Substitutions in an antibody Fv against an ant MADF domain

A methionine stood out at this site, its flexible, nonpolar side chain offered from a helix between a charged patch and a run of polar residues. It belonged to the MADF domain-containing protein of Trachymyrmex cornetzi, and the target sequence may be just one domain of that protein. All structures and binding outcomes here were computed from modelled interfaces, not measured.

Target sequence: MEKEEEFDYSNTYDASPDDLELIKLVRSNPGLWNNSLKIYNKIEEKNLVWSMIGQNLSTPLSGLDAQKKFSNLRSTFGRLYKKVVQSQPKSGSAGNHPVYIPSWPLYNELLFLKDAIKPRK

Starting Fv: VH: QVQLKQSGAELVRPGASVKLSCKASGYDFDVYNVNWLKKRPGQGLEWIARIRTYDGETYYNENFKDKATLTAEKSSSNVYMQLSSLTSEDSAVYFCARFYFESRSNSLEPQAVWGTGTTVTVSS VL: DIVMTQSQKFMSTSGGDRVSITCKTSQNAGNGVAWFQQKPGQSPKLLIYSASYRNTGVSDRFTGSGSGTEFIFTISYAQSEDLADYFCHQRGKNQWTFGAGTKLELK

The two are predicted to dock like this:
Amino acid sequence: MEKEEEFDYSNTYDASPDDLELIKLVRSNPGLWNNSLKIYNKIEEKNLVWSMIGQNLSTPLSGLDAQKKFSNLRSTFGRLYKKVVQSQPKSGSAGNHPVYIPSWPLYNELLFLKDAIKPRK
Amino acid sequence: QVQLKQSGAELVRPGASVKLSCKASGYDFDVYNVNWLKKRPGQGLEWIARIRTYDGETYYNENFKDKATLTAEKSSSNVYMQLSSLTSEDSAVYFCARFYFESRSNSLEPQAVWGTGTTVTVSS
Amino acid sequence: DIVMTQSQKFMSTSGGDRVSITCKTSQNAGNGVAWFQQKPGQSPKLLIYSASYRNTGVSDRFTGSGSGTEFIFTISYAQSEDLADYFCHQRGKNQWTFGAGTKLELK
Repeated sequence: MEKEEEFDYSNTYDASPDDLELIKLVRSNPGLWNNSLKIYNKIEEKNLVWSMIGQNLSTPLSGLDAQKKFSNLRSTFGRLYKKVVQSQPKSGSAGNHPVYIPSWPLYNELLFLKDAIKPRK
Repeated sequence: QVQLKQSGAELVRPGASVKLSCKASGYDFDVYNVNWLKKRPGQGLEWIARIRTYDGETYYNENFKDKATLTAEKSSSNVYMQLSSLTSEDSAVYFCARFYFESRSNSLEPQAVWGTGTTVTVSS
Repeated sequence: DIVMTQSQKFMSTSGGDRVSITCKTSQNAGNGVAWFQQKPGQSPKLLIYSASYRNTGVSDRFTGSGSGTEFIFTISYAQSEDLADYFCHQRGKNQWTFGAGTKLELK
């Protein structure tokens, strides 16, 4: 394959071990992001999950603060994911379009969100 | 099934060290912290420390920072606690534990998993 | 550290009565308190989490209530299989803390 890879060298995206811990806990709780589960639509139960995640972090947070931190990570992932999707070759294309590869260390850890945040066309 | 299996009872002399093990199974080892606790007869549980298993970062109760050392081995899904400079005050049952919720189904499923416990007896 | 205080070290039951155990916290714990049952020679068993929610498979005879700094655990009809130690638990800022426990005994 002759495609060039495009790396994001801006290094504007922070990553910490605490952020990775939060991501791993959210990924293990699909009721927070998988809309085919009934708990996804139950705000009280989701708030309990966020509270328990916050309390189980190595540096504890309230459920609201844990949710806010994850929302920021999700927003960053969404922006990068959009760039990845837009860099994909279009149907029937075999050109030399570079495939965008995010440099953010947490990008791959957030891939479980891709169906929840993909652009609607 | 989520399980924490602990090593067997230890009879040790004062001044010695002992290394206790806690083997995790039935879940993604690097997602959840592991905590260690001490239980002496007639007393409440004391929290010793926790370890973040994916990177080995540890957080100690100040009262145990010179007594206990936690490590994790991801390849075997083991957490270890070494107790040093043992005295009679260290005779206790020691538990490893993991407490987290799981929301994989259509309902909230809390999981509080305790290890089987390891009795340490420090005897002259 | 959040100190958790169970003022009753022992409680007695004749069977069939209502038993209530109180846990007070030194700081506001919100609803972040759990209740455990421990029988001799066994690991603790989670009964109540987040102050008032029963764990899966736990009898509706067990209830929890309270918020902030005072929490109450209640057995509505105490039975012989309920003779055990009961303790509250809460995670503080950076560490776990536990009540000293309340032993439920036959009168």

Numbering ran sequentially along each chain shown, not by an antibody scheme. Binder residues are labelled heavy or light, and all others belong to the target.

In the starting model, that methionine, Met52, lay against heavy Phe101 and light Arg91. Heavy CDR-H2 faced the helix carrying Pro17, Asp18, Glu21 and Lys24, while CDR-H3 reached toward Asn29, Gly31 and Leu48. Each round altered the best design so far, called the parent.

Round 1. Heavy Y32D, in CDR-H1, was predicted to disfavor binding. Heavy Tyr32 had rested against Leu25, and with aspartate the complex could not be placed with confidence. A short, charged side chain was probably a poor cover for leucine, since burying a carboxylate costs it its surrounding water. The starting design remained the parent.

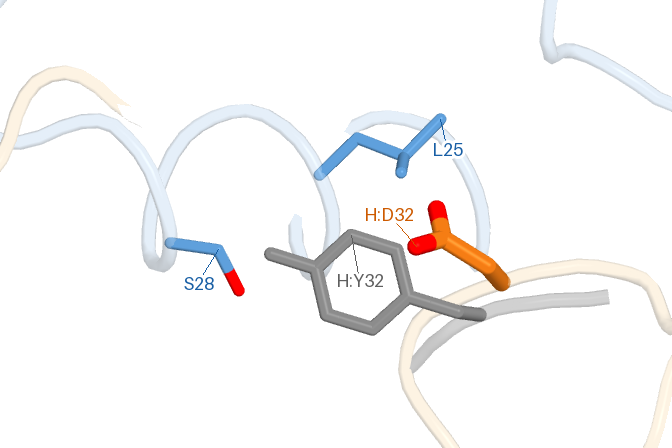
Heavy Y32D beside Leu25 and Ser28, with the old side chain in gray, the new one in orange and target residues in blue. Dashes in these pictures mark polar contacts in a single prediction; a bond that most other predictions lack is treated as absent in the text.

Round 2. For heavy N33Q, in CDR-H1, the prediction was an improvement. Heavy Asn33 had hydrogen-bonded to Glu21, Ser58 and the Asn56 backbone. Glutamine, one methylene longer, kept the bonds to Ser58 and Asn56 but gave up Glu21. Elsewhere, heavy Phe101 gained packing against Asn29 and Ile53, while heavy Tyr59 left Ser58, heavy Leu108 left Ile39, and light Arg91 lost its bond to Gln55. The benefit may have come from better seating of the phenylalanine, though the mixed changes did not settle this. N33Q was carried forward.

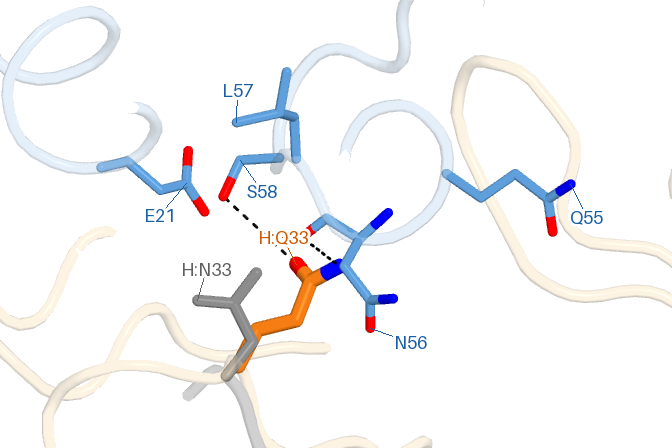
Heavy N33Q with Glu21, Asn56 and Ser58.

Round 3. The binder was changed by light N94Q, in CDR-L3, and predicted binding was enhanced. Light Asn94 had made no steady contact with the target, whereas glutamine lay against Pro60. The extra length plausibly let a polar side chain reach the proline ring at the edge of the site. This variant became the parent.

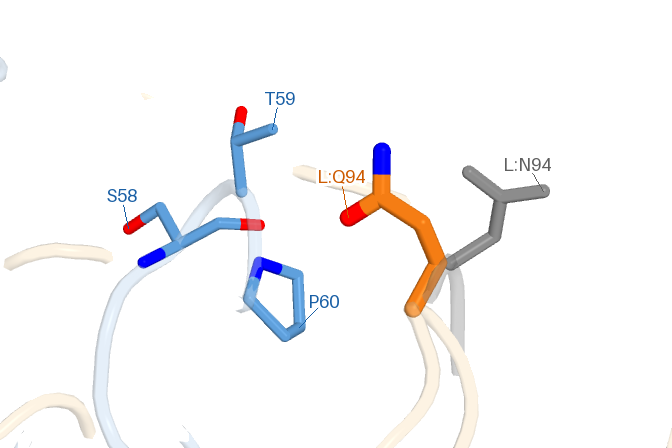
Light N94Q with Ser58, Thr59 and Pro60.

Round 4. The binder with heavy Y54K, in CDR-H2, was a far weaker predicted hit than the parent. Heavy Tyr54 had packed along Leu20, Glu21 and Lys24 and hydrogen-bonded to the backbone of Pro17 and Glu21. The lysine variant gave no reliable pose. Despite the acidic residues nearby, this position seemed to need a broad ring against the helix, and a positive charge beside Lys24 may have added to the cost. The substitution was dropped.

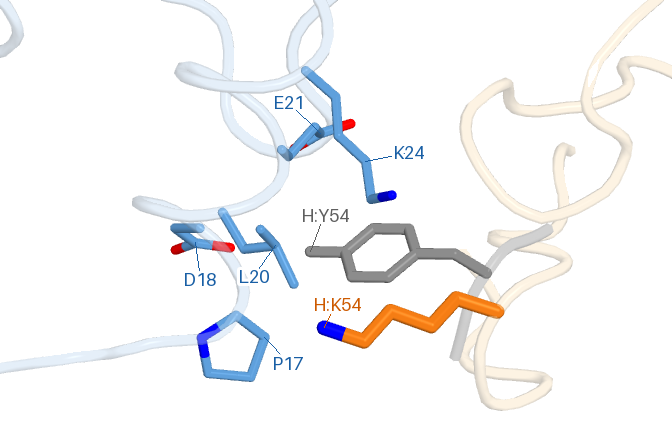
Heavy Y54K, overlaid on the parent's pose, with Pro17, Leu20, Glu21 and Lys24.

Round 5. I'd call heavy R52N, in CDR-H2, neutral for predicted binding. Heavy Arg52 had formed salt bridges with Asp18 and Glu21 and packed against Pro17 and Glu21. Asparagine made no lasting contact, and the Fv adopted a different pose. The tie therefore compared different arrangements and did not show that arginine was dispensable in the original one. The contacts did not explain why the new pose fared as well. The parent was kept.

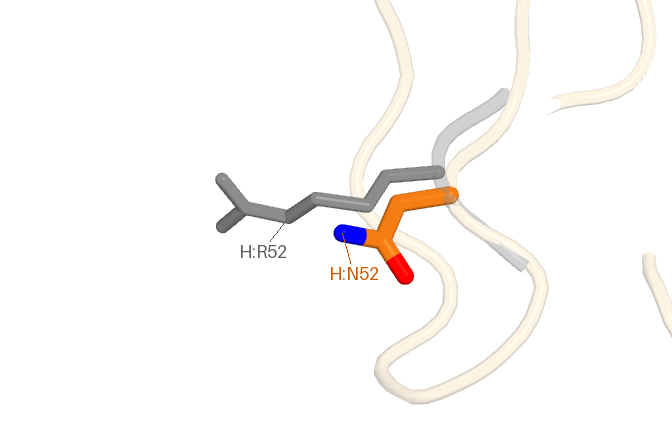
Heavy R52N, with the earlier binder overlaid on the new pose and no target residue near enough to draw.

Round 6. Given heavy R52Y/S103A, in CDR-H2 and CDR-H3, the variant was expected to fall far short of the parent. Heavy Ser103 had hydrogen-bonded to Asn29 and Gly31 and packed against Asn29 and Val49. With its hydroxyl and the arginine's salt bridges gone, the pose shifted: heavy Tyr52 lay against Lys24 and heavy Ala103 against Glu45.

Heavy Val31 and Tyr32 moved from Lys24 and Leu25 to Pro30, heavy Tyr54 picked up Arg27, and heavy Gln33 lost the Asn56 backbone. The new packing apparently did not make up for the lost polar anchors, but the blame could not be divided between the substitutions. Neither was retained.

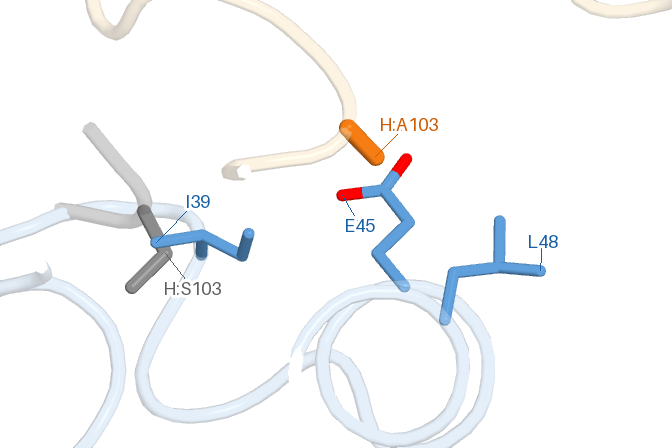
Heavy S103A, with the earlier binder overlaid on the new pose, near Ile39, Glu45 and Leu48.

Round 7. Heavy Y32Q/S105E, in CDR-H1 and CDR-H3, had a neutral influence on predicted binding. Heavy Gln32 lay against Leu25 as tyrosine had, and heavy Glu105, like the serine before it, only grazed Ile39. Heavy Val31 lost its contact with Lys24, and light Tyr53 its hydrogen bond to Glu44. Read alongside round 1, this suggested that an uncharged side chain of sufficient length could cover Leu25 without a ring, although the paired substitutions might have offset each other. The parent stood.

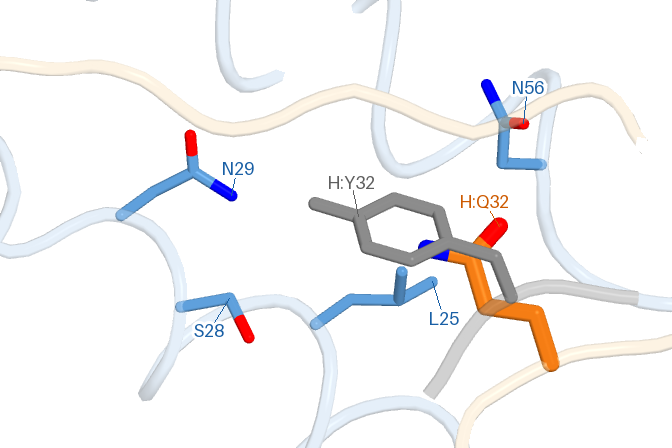
Heavy Y32Q with Leu25, Ser28, Asn29 and Asn56.

Round 8. Heavy R52L/S103E amounted to a large predicted setback, and no dependable pose emerged. Leucine could not replace the arginine's salt bridges to Asp18 and Glu21. Glutamate put a longer, charged group where serine had fitted among Asn29, Gly31 and Val49, and its carboxylate could not donate a hydrogen bond as the hydroxyl could. Either change might have been enough to do the damage, and both were discarded.

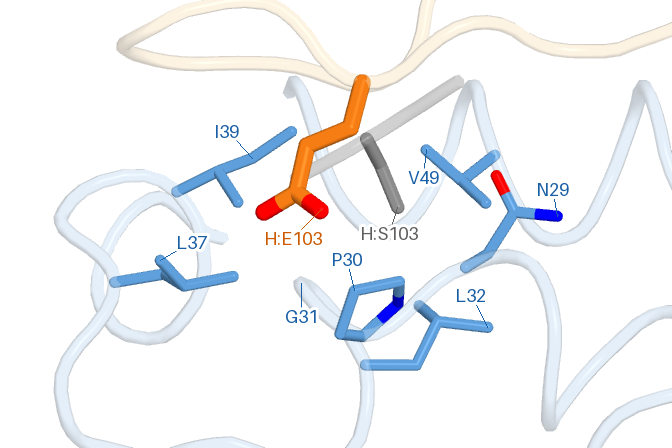
Heavy S103E, overlaid on the parent's pose, with Asn29, Gly31, Ile39 and Val49.

Round 9. The binder was changed by heavy Q33H, with no net effect on predicted binding. In this parent's model, heavy Gln33 bonded only to the Asn56 backbone. Histidine instead hydrogen-bonded to Glu21 and Ser58 and packed against Ser58. The position seemed able to trade one set of polar partners for another. Since both residues were larger than the original asparagine, size may have mattered more than the choice of partner. Glutamine stayed.

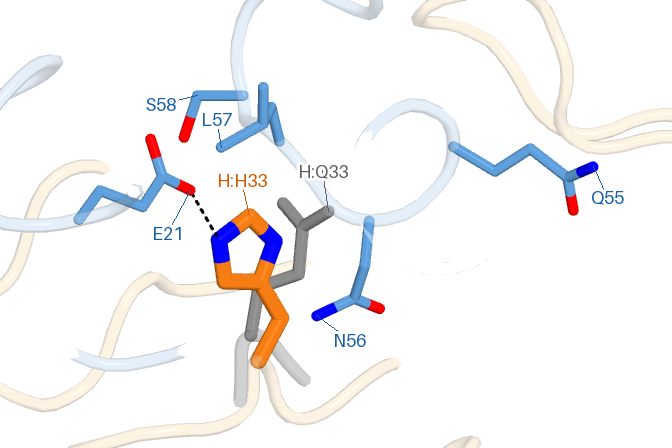
Heavy Q33H with Glu21, Asn56 and Ser58.

Round 10. With heavy L108K, in CDR-H3, the binder was a much weaker predicted hit than the parent. Heavy Leu108 had sat against Leu48 and Val49, on the same helix as Met52. With lysine, the model found no convincing placement. The likely cost was exchanging a branched hydrocarbon for a charged side chain on a nonpolar patch. The parent was unchanged.

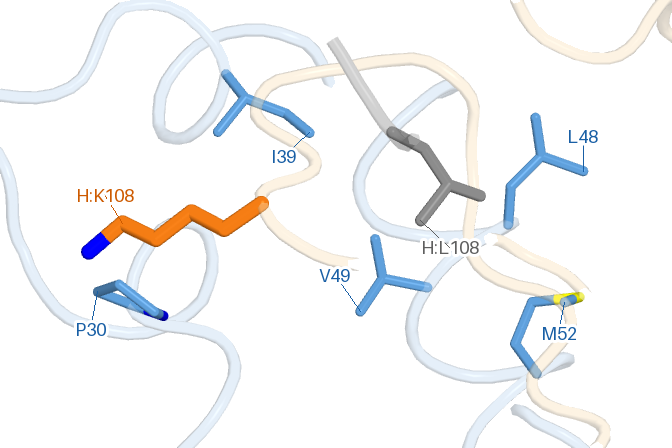
Heavy L108K, overlaid on the parent's pose, with Leu48, Val49 and Met52.

Round 11. I'd call heavy L108G a loser for predicted binding, by a wide margin. Glycine removed the side chain that had covered Leu48 and Val49, and the pose was again uncertain. It may also have loosened the loop. Because this substitution added no charge, the two results together pointed to a need for the leucine's nonpolar bulk itself. Leucine was kept.

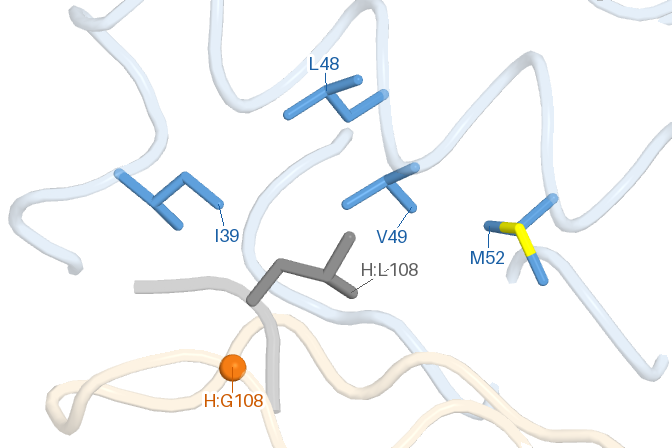
Heavy L108G with Ile39, Leu48, Val49 and Met52.

Round 12. Given heavy R52M, the variant was expected to bind far less well than the parent. No trustworthy pose was obtained. Methionine offered much of arginine's length but nothing to pair with Asp18 and Glu21, so reach alone appeared insufficient. No replacement at this position had reproduced the parent's pose, and asparagine had drawn level only in another arrangement. Arginine remained.

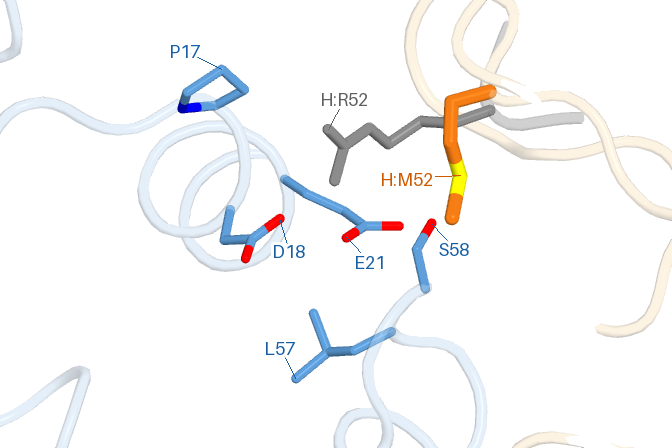
Heavy R52M, overlaid on the parent's pose, with Pro17, Asp18 and Glu21.

Round 13. Heavy Y54F/S103T was predicted to favor binding. Heavy Phe54 gave up the tyrosine's hydrogen bonds but still covered Leu20, Glu21 and Lys24, and now packed on Pro17 too. Heavy Thr103 kept a bond to the Gly31 backbone and the packing against Asn29 and Val49, lost the bonds to Asn29, and added Ile39. Heavy Leu108 also reached Met52.

Closer nonpolar packing plausibly outweighed the lost hydrogen bonds, although neither substitution was tested alone. Both went into the new parent.

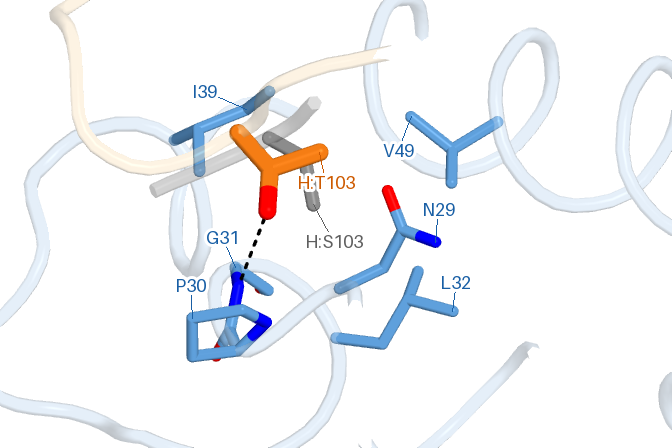
Heavy S103T with Asn29, Gly31, Ile39 and Val49.

Round 14. For heavy T103K, the prediction was a setback. Lysine still touched Asn29 but lost the threonine's contacts with Ile39 and Val49 and its bond to Gly31. Heavy Phe101 also came away from Asn29 and Ile53. Heavy Tyr100 gained a hydrogen bond to Asn29 and packing on Asn56, and heavy Glu57 no longer sat near the like-charged Asp18, but these changes were apparently not enough. A long, charged side chain seemed ill suited to this compact, partly nonpolar space. Threonine was retained.

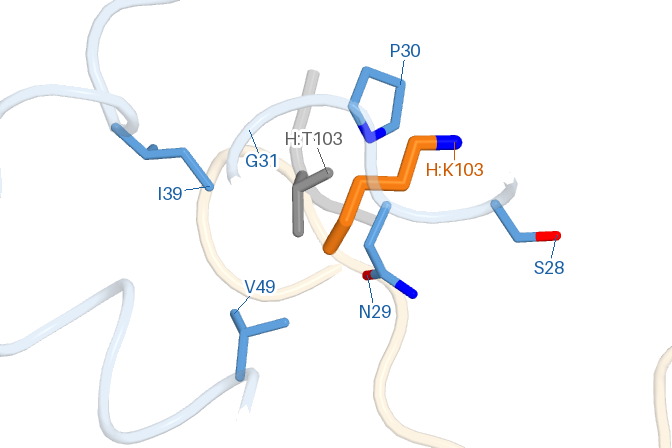
Heavy T103K with Asn29, Gly31, Ile39 and Val49.

The best design overall was the one from round 13, carrying heavy N33Q/Y54F/S103T and light N94Q. Its predicted binding was far better than that of the starting Fv, with moderate confidence in the modelled interface.

Final Fv: VH: QVQLKQSGAELVRPGASVKLSCKASGYDFDVYQVNWLKKRPGQGLEWIARIRTFDGETYYNENFKDKATLTAEKSSSNVYMQLSSLTSEDSAVYFCARFYFETRSNSLEPQAVWGTGTTVTVSS VL: DIVMTQSQKFMSTSGGDRVSITCKTSQNAGNGVAWFQQKPGQSPKLLIYSASYRNTGVSDRFTGSGSGTEFIFTISYAQSEDLADYFCHQRGKQQWTFGAGTKLELK

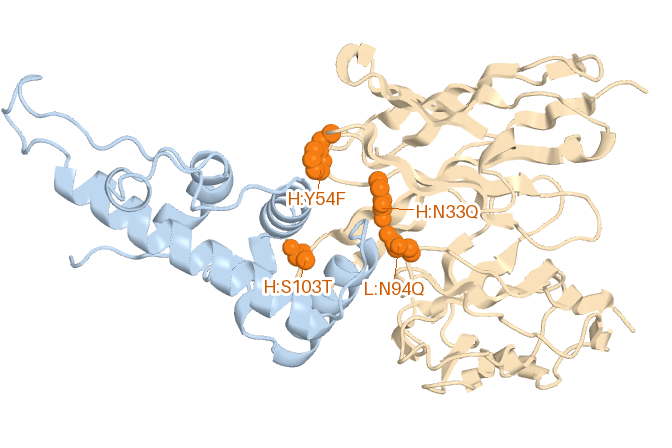
The whole final complex, with the target in pale blue, the binder in pale orange and the side chains that differ from the start as orange spheres.

Against this target, the predictions favored nonpolar cover on both helices, held in register by selected polar contacts. They favored leucine at heavy 108 over Leu48, Val49 and Met52, an aromatic ring at heavy 54 along Pro17 to Lys24, and arginine at heavy 52 for Asp18 and Glu21. Heavy 103 did best with a small hydroxyl-bearing residue that could bond to Gly31, with threonine also reaching Ile39. Heavy Phe101 on Met52 and Ile53 and the salt bridge from heavy Asp30 to Lys24 contributed contacts, but neither position was varied.

Around the Asn56 to Pro60 stretch, the predictions preferred glutamine or histidine at heavy 33 and glutamine at light 94 to the shorter asparagine. Leu25 was served by an uncharged side chain of some length at heavy 32. They argued against aspartate at heavy 32, lysine at heavy 54, 103 or 108, glycine at heavy 108, and a hydrophobic replacement for heavy Arg52.